# Fitting a minibinder to a Dongiaceae membrane protein

The binder covers a patch of helices and loops near the C-terminal end of the target sequence, which is a Dongiaceae membrane protein or possibly one domain of it. Proline, leucine and threonine offer packing surfaces there, with charged side chains nearby.

Target: MDPRLLLEFWLSDYARPLWFEKNAAFDAEIRHRFSGWIEPAAQGRFADWERRPDTALALVVLLDQFPRNIHRESPRAYLHDAVTLAIAMRAIARGHDQALPLDQRFFFYMPLEHSESLADQCRAMDLFRGWVEAHEGDPRRGKAEEAFRYVARHHEIIERFGRFPHRNRCLGRNSTPEELAFLTEPMSSF

Starting 87-residue minibinder: MSATERARRYLDRSADLAVARGEADPSDVEYGYGPQAFDYDDRDDPEYIEILEELAEALEEMVAEGHKAVEALLERVRAKLRRLAAQ

Backbone model:
Amino acid sequence: MDPRLLLEFWLSDYARPLWFEKNAAFDAEIRHRFSGWIEPAAQGRFADWERRPDTALALVVLLDQFPRNIHRESPRAYLHDAVTLAIAMRAIARGHDQALPLDQRFFFYMPLEHSESLADQCRAMDLFRGWVEAHEGDPRRGKAEEAFRYVARHHEIIERFGRFPHRNRCLGRNSTPEELAFLTEPMSSF
Amino acid sequence: MSATERARRYLDRSADLAVARGEADPSDVEYGYGPQAFDYDDRDDPEYIEILEELAEALEEMVAEGHKAVEALLERVRAKLRRLAAQ
């Protein structure tokens, strides 16, 4: 299980436009090539990947992104979020995010954005704000600002409800009346 | 079954119907309902009208039980029903 294969795939011109799209063929390819890597990674078998910025990125993507592609509408999408968050926080503390290009860096921050902890959401807001600021003079700043709107929405949801109501159905959690009304609003689910 | 659970089930049915009619993208209703799940305008669909009527009844019960959070949603559903009836 070589992290370079994952990086070549994920950072390819093929994959980049699909990173945040629902695409059955892309999901099937991730499932076919990488689904067998997820459980070993979550059990610590790829701890050596944490040593380098690029291989740490591969580990975070494998545990945060790939379960969301291959286990849509399933609690399995979130199964390893706590382990993934710990890995991401270590990578950030080591400066691995700062060693990578701007268009790769934010993957280290997404595990915090995915957390149902308000403290983690506040950290995500700070990290993503710094990431937007790092786009000073970059033609991609507009897209970074758009991405930040989603980060701010995640924070707003956790501040309001203490959890993501859009996960209630797949996690077997009963929505409150307030959450039910919220689920009919724009940008209530991701 | 509680009024809240009935409201949820009719929202689910409305979202499923919107996808089946091509009125909503499956990704827009995968984890929630979005505006299109019950806001599409199909005046010739008696199933859709029935779902909205049942949803309104469940929401009215929830309001009567003191759940103020659904008052705005109830008004959106009632406004939709009035628009459909006027056509």

Every structure here is modelled, and every binding outcome is predicted from those models rather than measured.

## The helical contacts and the connecting loop

Trial 1 changes binder Leu11 to Tyr, Tyr31 to Gln and Leu73 to Tyr. Both leucines rest on target Thr184, and Leu11 also meets target Leu180. Tyr31 touches target His166 and Glu73, hydrogen-bonding to the latter's backbone. This variant is predicted to bind far more weakly than the incumbent, the best design so far. It has no reliable pose, perhaps because tyrosines crowd the leucine sites, though no edit is isolated.

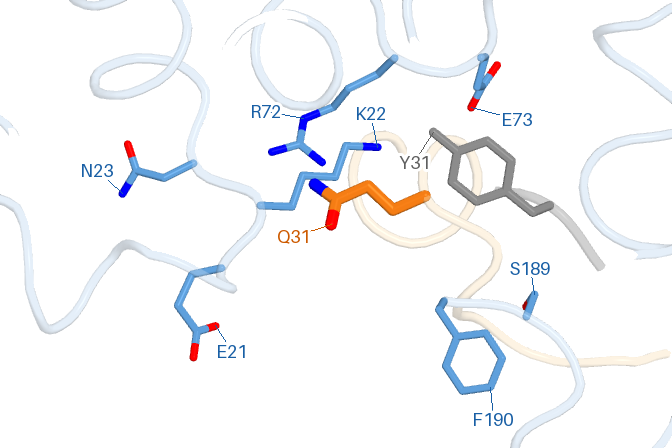
Binder Tyr31 to Gln near target Lys22, Glu73 and Phe190, with the old side chain gray, the new one orange and target residues blue. In every panel, a dashed line is a polar contact in that particular model; some don't hold up in repeat predictions, and the text doesn't count them.

Trial 2 changes binder Ala7 to Lys, Glu30 to Lys and Phe38 to Ile. Ala7 grazes target Leu180, Glu30 lies against the like-charged target Glu73, and Phe38 has no consistent target contact. The predicted outcome is a steep decline. Lysine ought to suit the neighboring acid, but without a dependable pose the cause stays open.

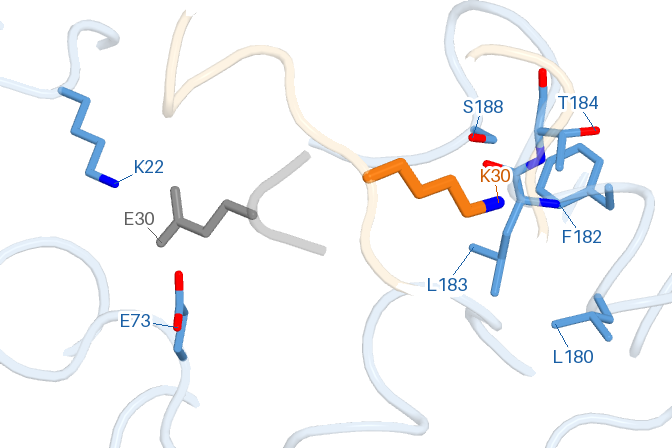
Binder Glu30 to Lys, with target Lys22 and Glu73.

Trial 3 evaluates binder Ala7 to Asn, Leu11 to Phe and Asp28 to Tyr. The first two sit by target Leu180, while Asp28 has no regular partner. The result is a much looser predicted binder whose placement is uncertain. As in trial 1, a ring at position 11 may be too bulky.

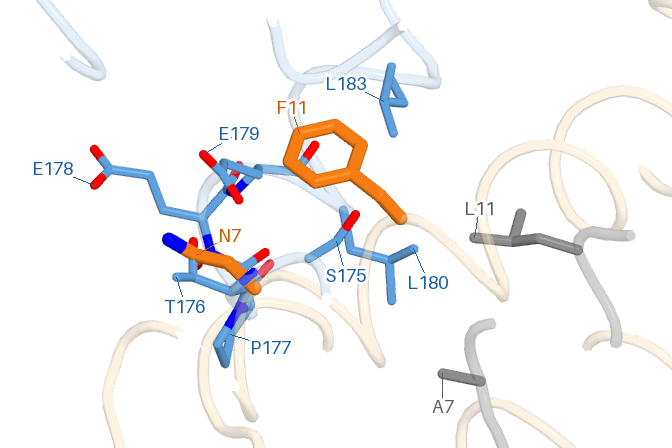
Binder Leu11 to Phe and Ala7 to Asn near target Pro177, Leu180 and Leu183.

Trial 4 makes one edit, binder Phe38 to Tyr, at a loop position with no lasting target contact. Predicted affinity drops sharply, and no convincing pose emerges. The contacts don't explain why one hydroxyl costs so much; possibly the ring supports the binder's loop from a nonpolar pocket.

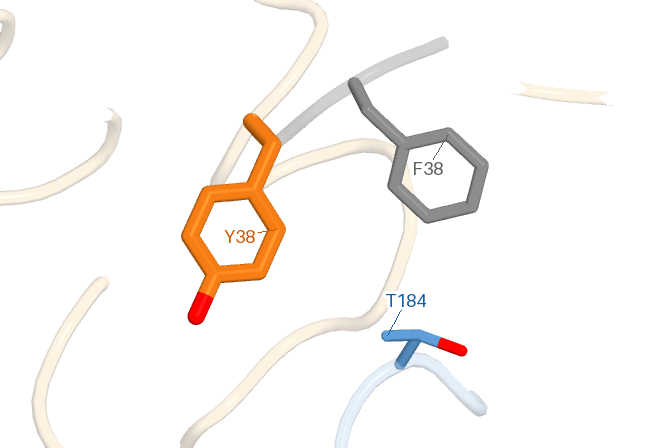
Binder Phe38 to Tyr beside target Thr184.

Trial 5 changes binder Glu30 to Gly, His67 to Asp and Ala69 to Asp, at positions touching target Glu73, Pro177 and Glu178, respectively. The variant is modelled as a far weaker binder and cannot be placed reliably. Glycine may loosen helix 2, and the aspartates may repel target Glu178.

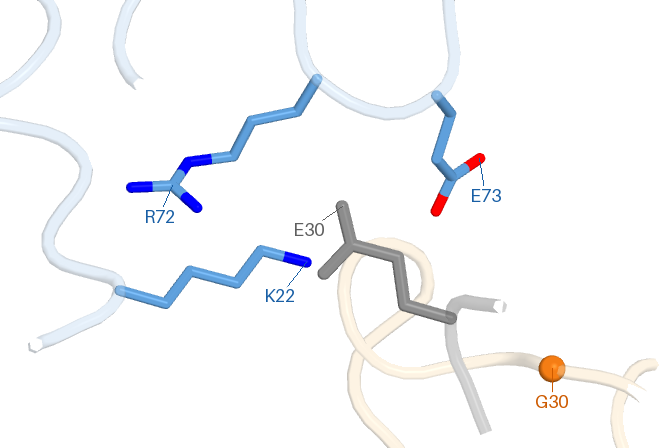
Binder Glu30 to Gly near target Lys22, Arg72 and Glu73.

Trial 6 changes binder Arg8 to Phe, where helix 1 leans on target Leu180. Predicted binding is essentially unchanged, so the starting design remains the incumbent. The ring touches target Ser175, Leu180 and Leu183, and binder Tyr33 gains a hydrogen bond to target Arg169. Broader contact here apparently adds little.

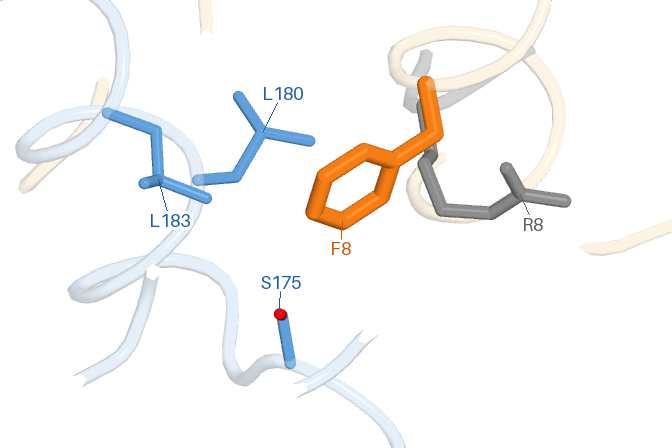
Binder Arg8 to Phe with target Ser175, Leu180 and Leu183.

## Helix 2 and the charged patch

Trial 7 evaluates binder Leu11 to Ile, Glu30 to Met and Tyr33 to Asn. Leu11 meets target Leu180 and Thr184, and Glu30 meets target Glu73. Tyr33 covers target Leu183 and Thr184, sharing a backbone hydrogen bond with Leu183. The result is a looser predicted binder with no trustworthy pose. Losing the ring at position 33 is one plausible cause.

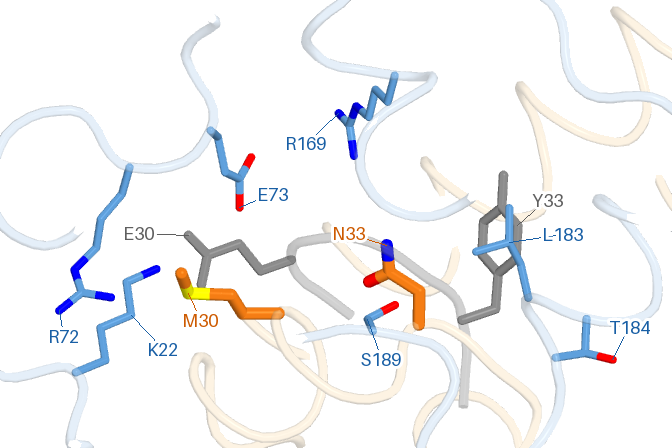
Binder Glu30 to Met and Tyr33 to Asn, with target Glu73, Leu183 and Thr184.

Trial 8 changes only binder Tyr31 to Asn, replacing the ring that lies on target Glu73 and His166. Predicted affinity increases, and this becomes the incumbent. Asn31 keeps the His166 contact but gives up Glu73, hydrogen bond included. No added contact explains the gain, though a small polar residue may simply fit more easily. Glutamine in trial 1 came with other edits, so it is no fair comparison.

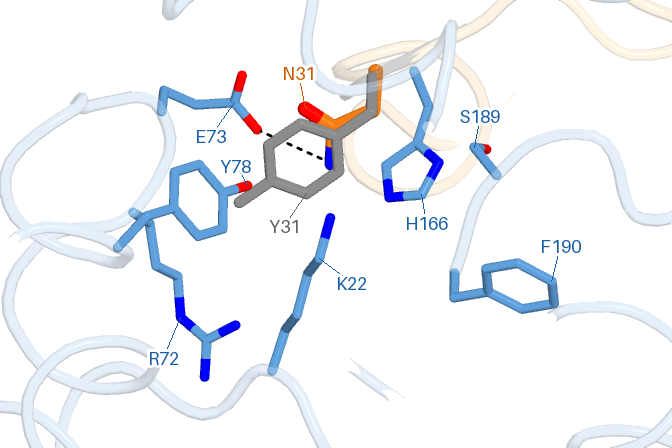
Binder Tyr31 to Asn near target Glu73, His166 and Phe190.

Trial 9 changes binder Asp12 to Glu, Glu30 to Ala and Ala69 to Ser. Asp12 brushes target Arg169, Glu30 now forms a salt bridge with target Lys22 beside Glu73, and Ala69 touches target Glu178. The variant is predicted to bind much like the incumbent and is not kept. Glu12 bridges to Arg169 and Ser69 stays on Glu178, while Ala30 sheds both its bridge and its charge conflict. These effects may cancel.

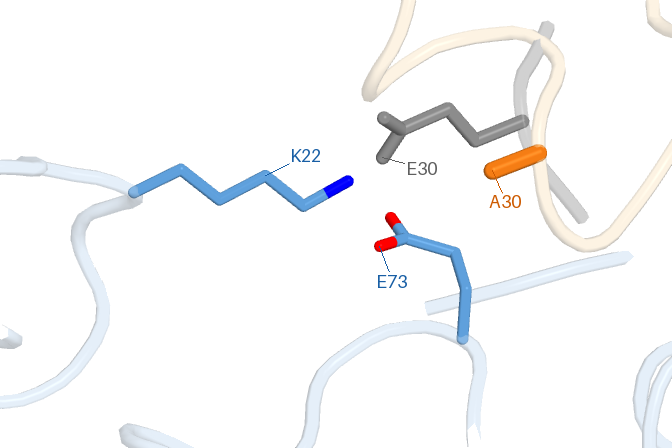
Binder Glu30 to Ala beside target Lys22 and Glu73.

## Around target Leu183 and Thr184

Trial 10 changes binder Phe38 to Gln, Leu73 to Ile and Arg76 to Met. In the incumbent all three contact target Thr184, with Arg76 hydrogen-bonding to its backbone and side chain. The computed outcome is a large decline, with no settled pose. Methionine cannot replace those bonds, but losing Phe38 could matter as much, given trial 4.

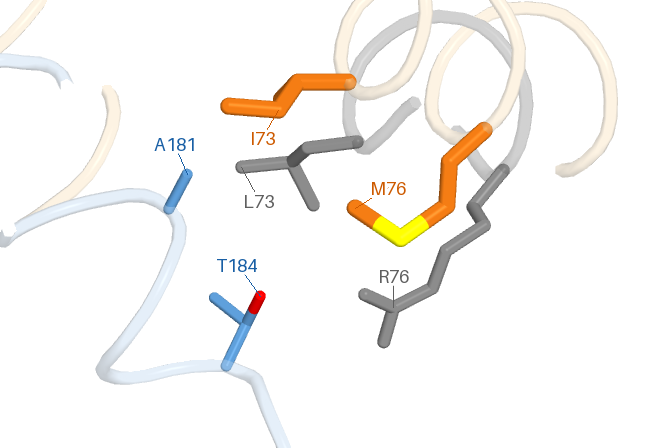
Binder Leu73 to Ile and Arg76 to Met near target Ala181 and Thr184.

Trial 11 evaluates binder Arg8 to Gln, Asp12 to Glu and Gly34 to Met. Arg8 rests on target Leu180, Asp12 skims target Arg169, and Gly34 shares a backbone hydrogen bond with target Leu183. The result is a tighter predicted binder, and all three edits carry forward.

Met34 keeps the backbone bond and adds packing against Leu183, while positions 8 and 12 behave as before. Binder Asn31 leaves target His166 to hydrogen-bond with the backbone of target Phe190, and binder Tyr33 trades target Leu183 for Glu185 and Pro186. Methionine covering a leucine is an attractive explanation, although that edit is never tested alone.

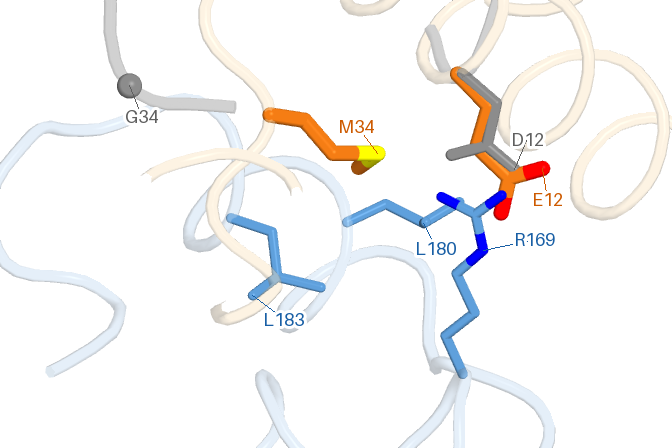
Binder Gly34 to Met and Asp12 to Glu, with target Arg169, Leu180 and Leu183.

## The charged flanks and the loop between them

Trial 12 changes binder Ser27 to Asp, Ala69 to Ser and Ala72 to Lys. Ser27 only just reaches target Lys22, Ala69 sits on target Glu178, and Ala72 has no steady partner. Predicted affinity increases, making this the incumbent. Asp27 forms a salt bridge with Lys22, Ser69 hydrogen-bonds to the Glu178 backbone, and the backbone of binder Val29 bonds to target Arg169. Lys72 stays unengaged. The new polar pairings probably help, but their shares cannot be separated.

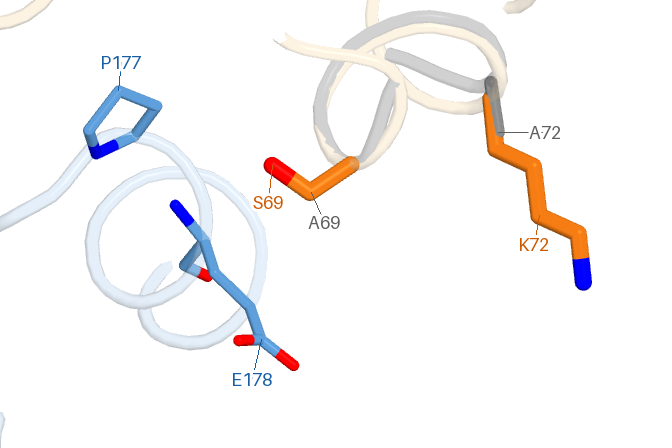
Binder Ala69 to Ser and Ala72 to Lys, with target Pro177 and Glu178.

Trial 13 changes binder Tyr33 to Phe, where the ring spans target Thr184, Glu185 and Pro186. The variant is about equal in predicted binding, and tyrosine stays. Phenylalanine touches the same residues, suggesting that the hydroxyl is dispensable.

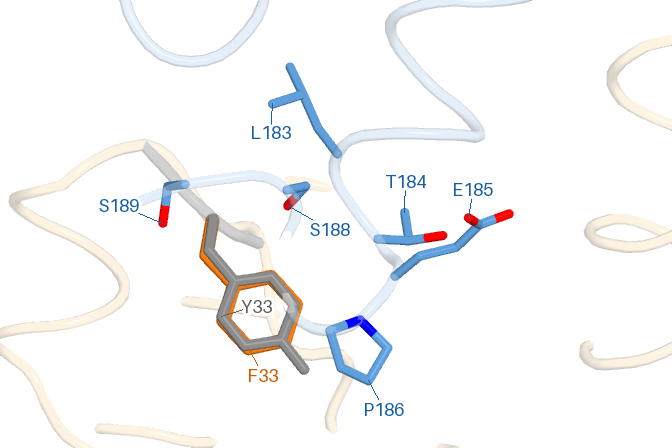
Binder Tyr33 to Phe against target Thr184, Glu185 and Pro186.

Trial 14 changes binder Glu12 to Asp, Asp27 to Glu and Glu30 to Arg. Glu12 grazes target Arg169, the other two bridge to target Lys22, and Glu30 also touches target Arg72 and Glu73. The predicted outcome is a decline. Asp12, Glu27 and Arg30 form salt bridges with target Arg169, Arg72 and Glu73, respectively. However, the Lys22 bridges disappear, as do the hydrogen bonds from binder Val29 and Asn31, and those losses may outweigh the gains.

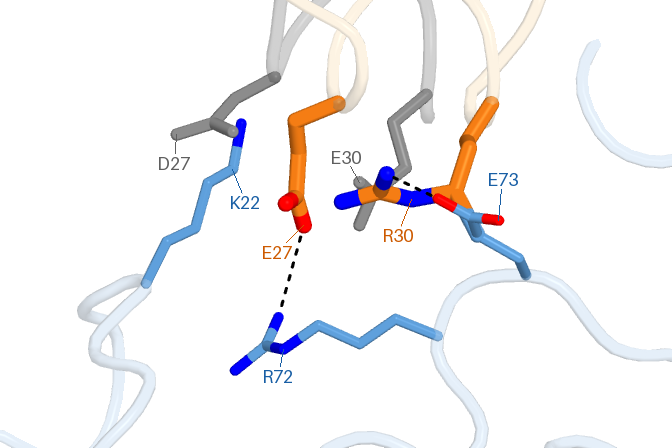
Binder Glu30 to Arg and Asp27 to Glu near target Lys22, Arg72 and Glu73.

Trial 15 evaluates binder Glu23 to Lys, at a loop position without a steady target contact. It is predicted to bind about as tightly as the incumbent and is set aside. Lys23 finds no partner either, which probably explains the tie, although some contacts shift elsewhere.

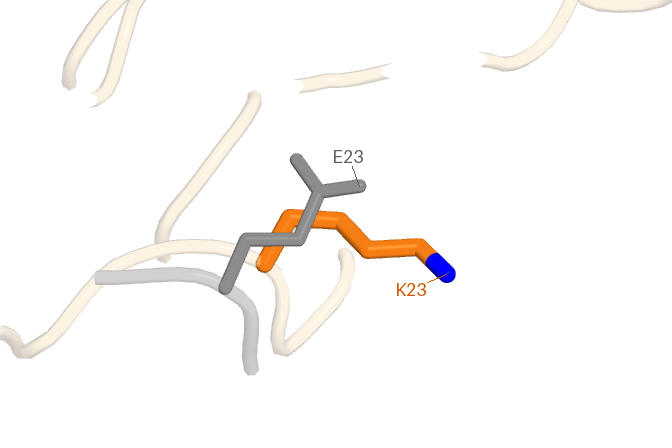
Binder Glu23 to Lys, with no target residue close enough to draw.

Trial 16 changes binder Leu11 to Ile, Asp27 to Glu and Met34 to Ile. These residues engage target Thr184, Lys22 and Leu183, respectively. Predicted affinity decreases. Both isoleucines keep the old contacts, and Ile11 adds target Leu180, but Glu27 loses the salt bridge and the hydrogen bonds from binder Val29 and Asn31 vanish. The longer acid may misalign helix 2, as it may in trial 14, though the branched isoleucines could also contribute.

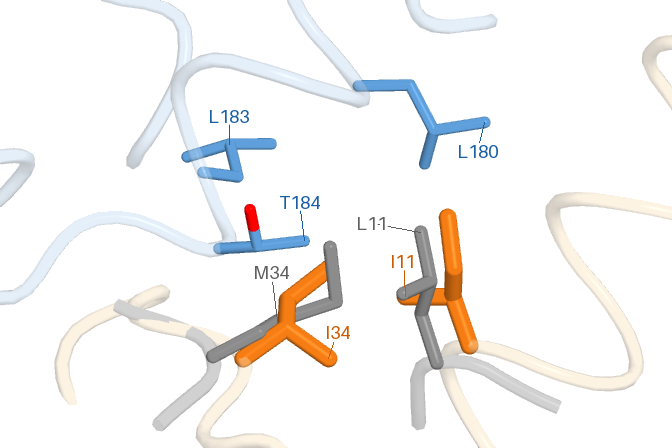
Binder Met34 to Ile and Leu11 to Ile, with target Leu180, Leu183 and Thr184.

## What this surface wants

The best design comes from trial 12 and is predicted to bind far better than the start. It carries Arg8 to Gln, Asp12 to Glu, Ser27 to Asp, Tyr31 to Asn, Gly34 to Met, Ala69 to Ser and Ala72 to Lys.

Final sequence: MSATERAQRYLERSADLAVARGEADPDDVENGYMPQAFDYDDRDDPEYIEILEELAEALEEMVAEGHKSVEKLLERVRAKLRRLAAQ

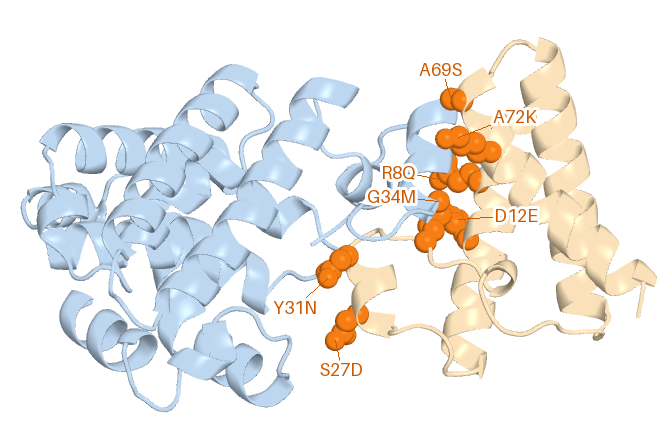
The final complex, with the target pale blue, the binder pale orange and side chains that differ from the start as orange spheres.

The predictions favor covering target Leu183 through Pro186 with an aromatic ring at binder position 33, methionine at 34 and leucines at 11 and 73, with binder Arg76 hydrogen-bonding to target Thr184. Binder Thr4, Met62, His67 and Val70 cover target Pro177. On the polar flanks, the favored binder has Asp27 and Glu30 facing target Lys22, and the small Asn31 and Ser69 reaching the target backbone. Binder positions 8 and 23 look tolerant.

The clearest single-edit preferences are Asn over Tyr at 31 and Phe over Tyr at 38. More tentatively, since these edits come in groups, the predictions disfavor aromatics at 11, glutamate at 27, acids at 67 and 69, and new salt bridges made at the expense of those to target Lys22.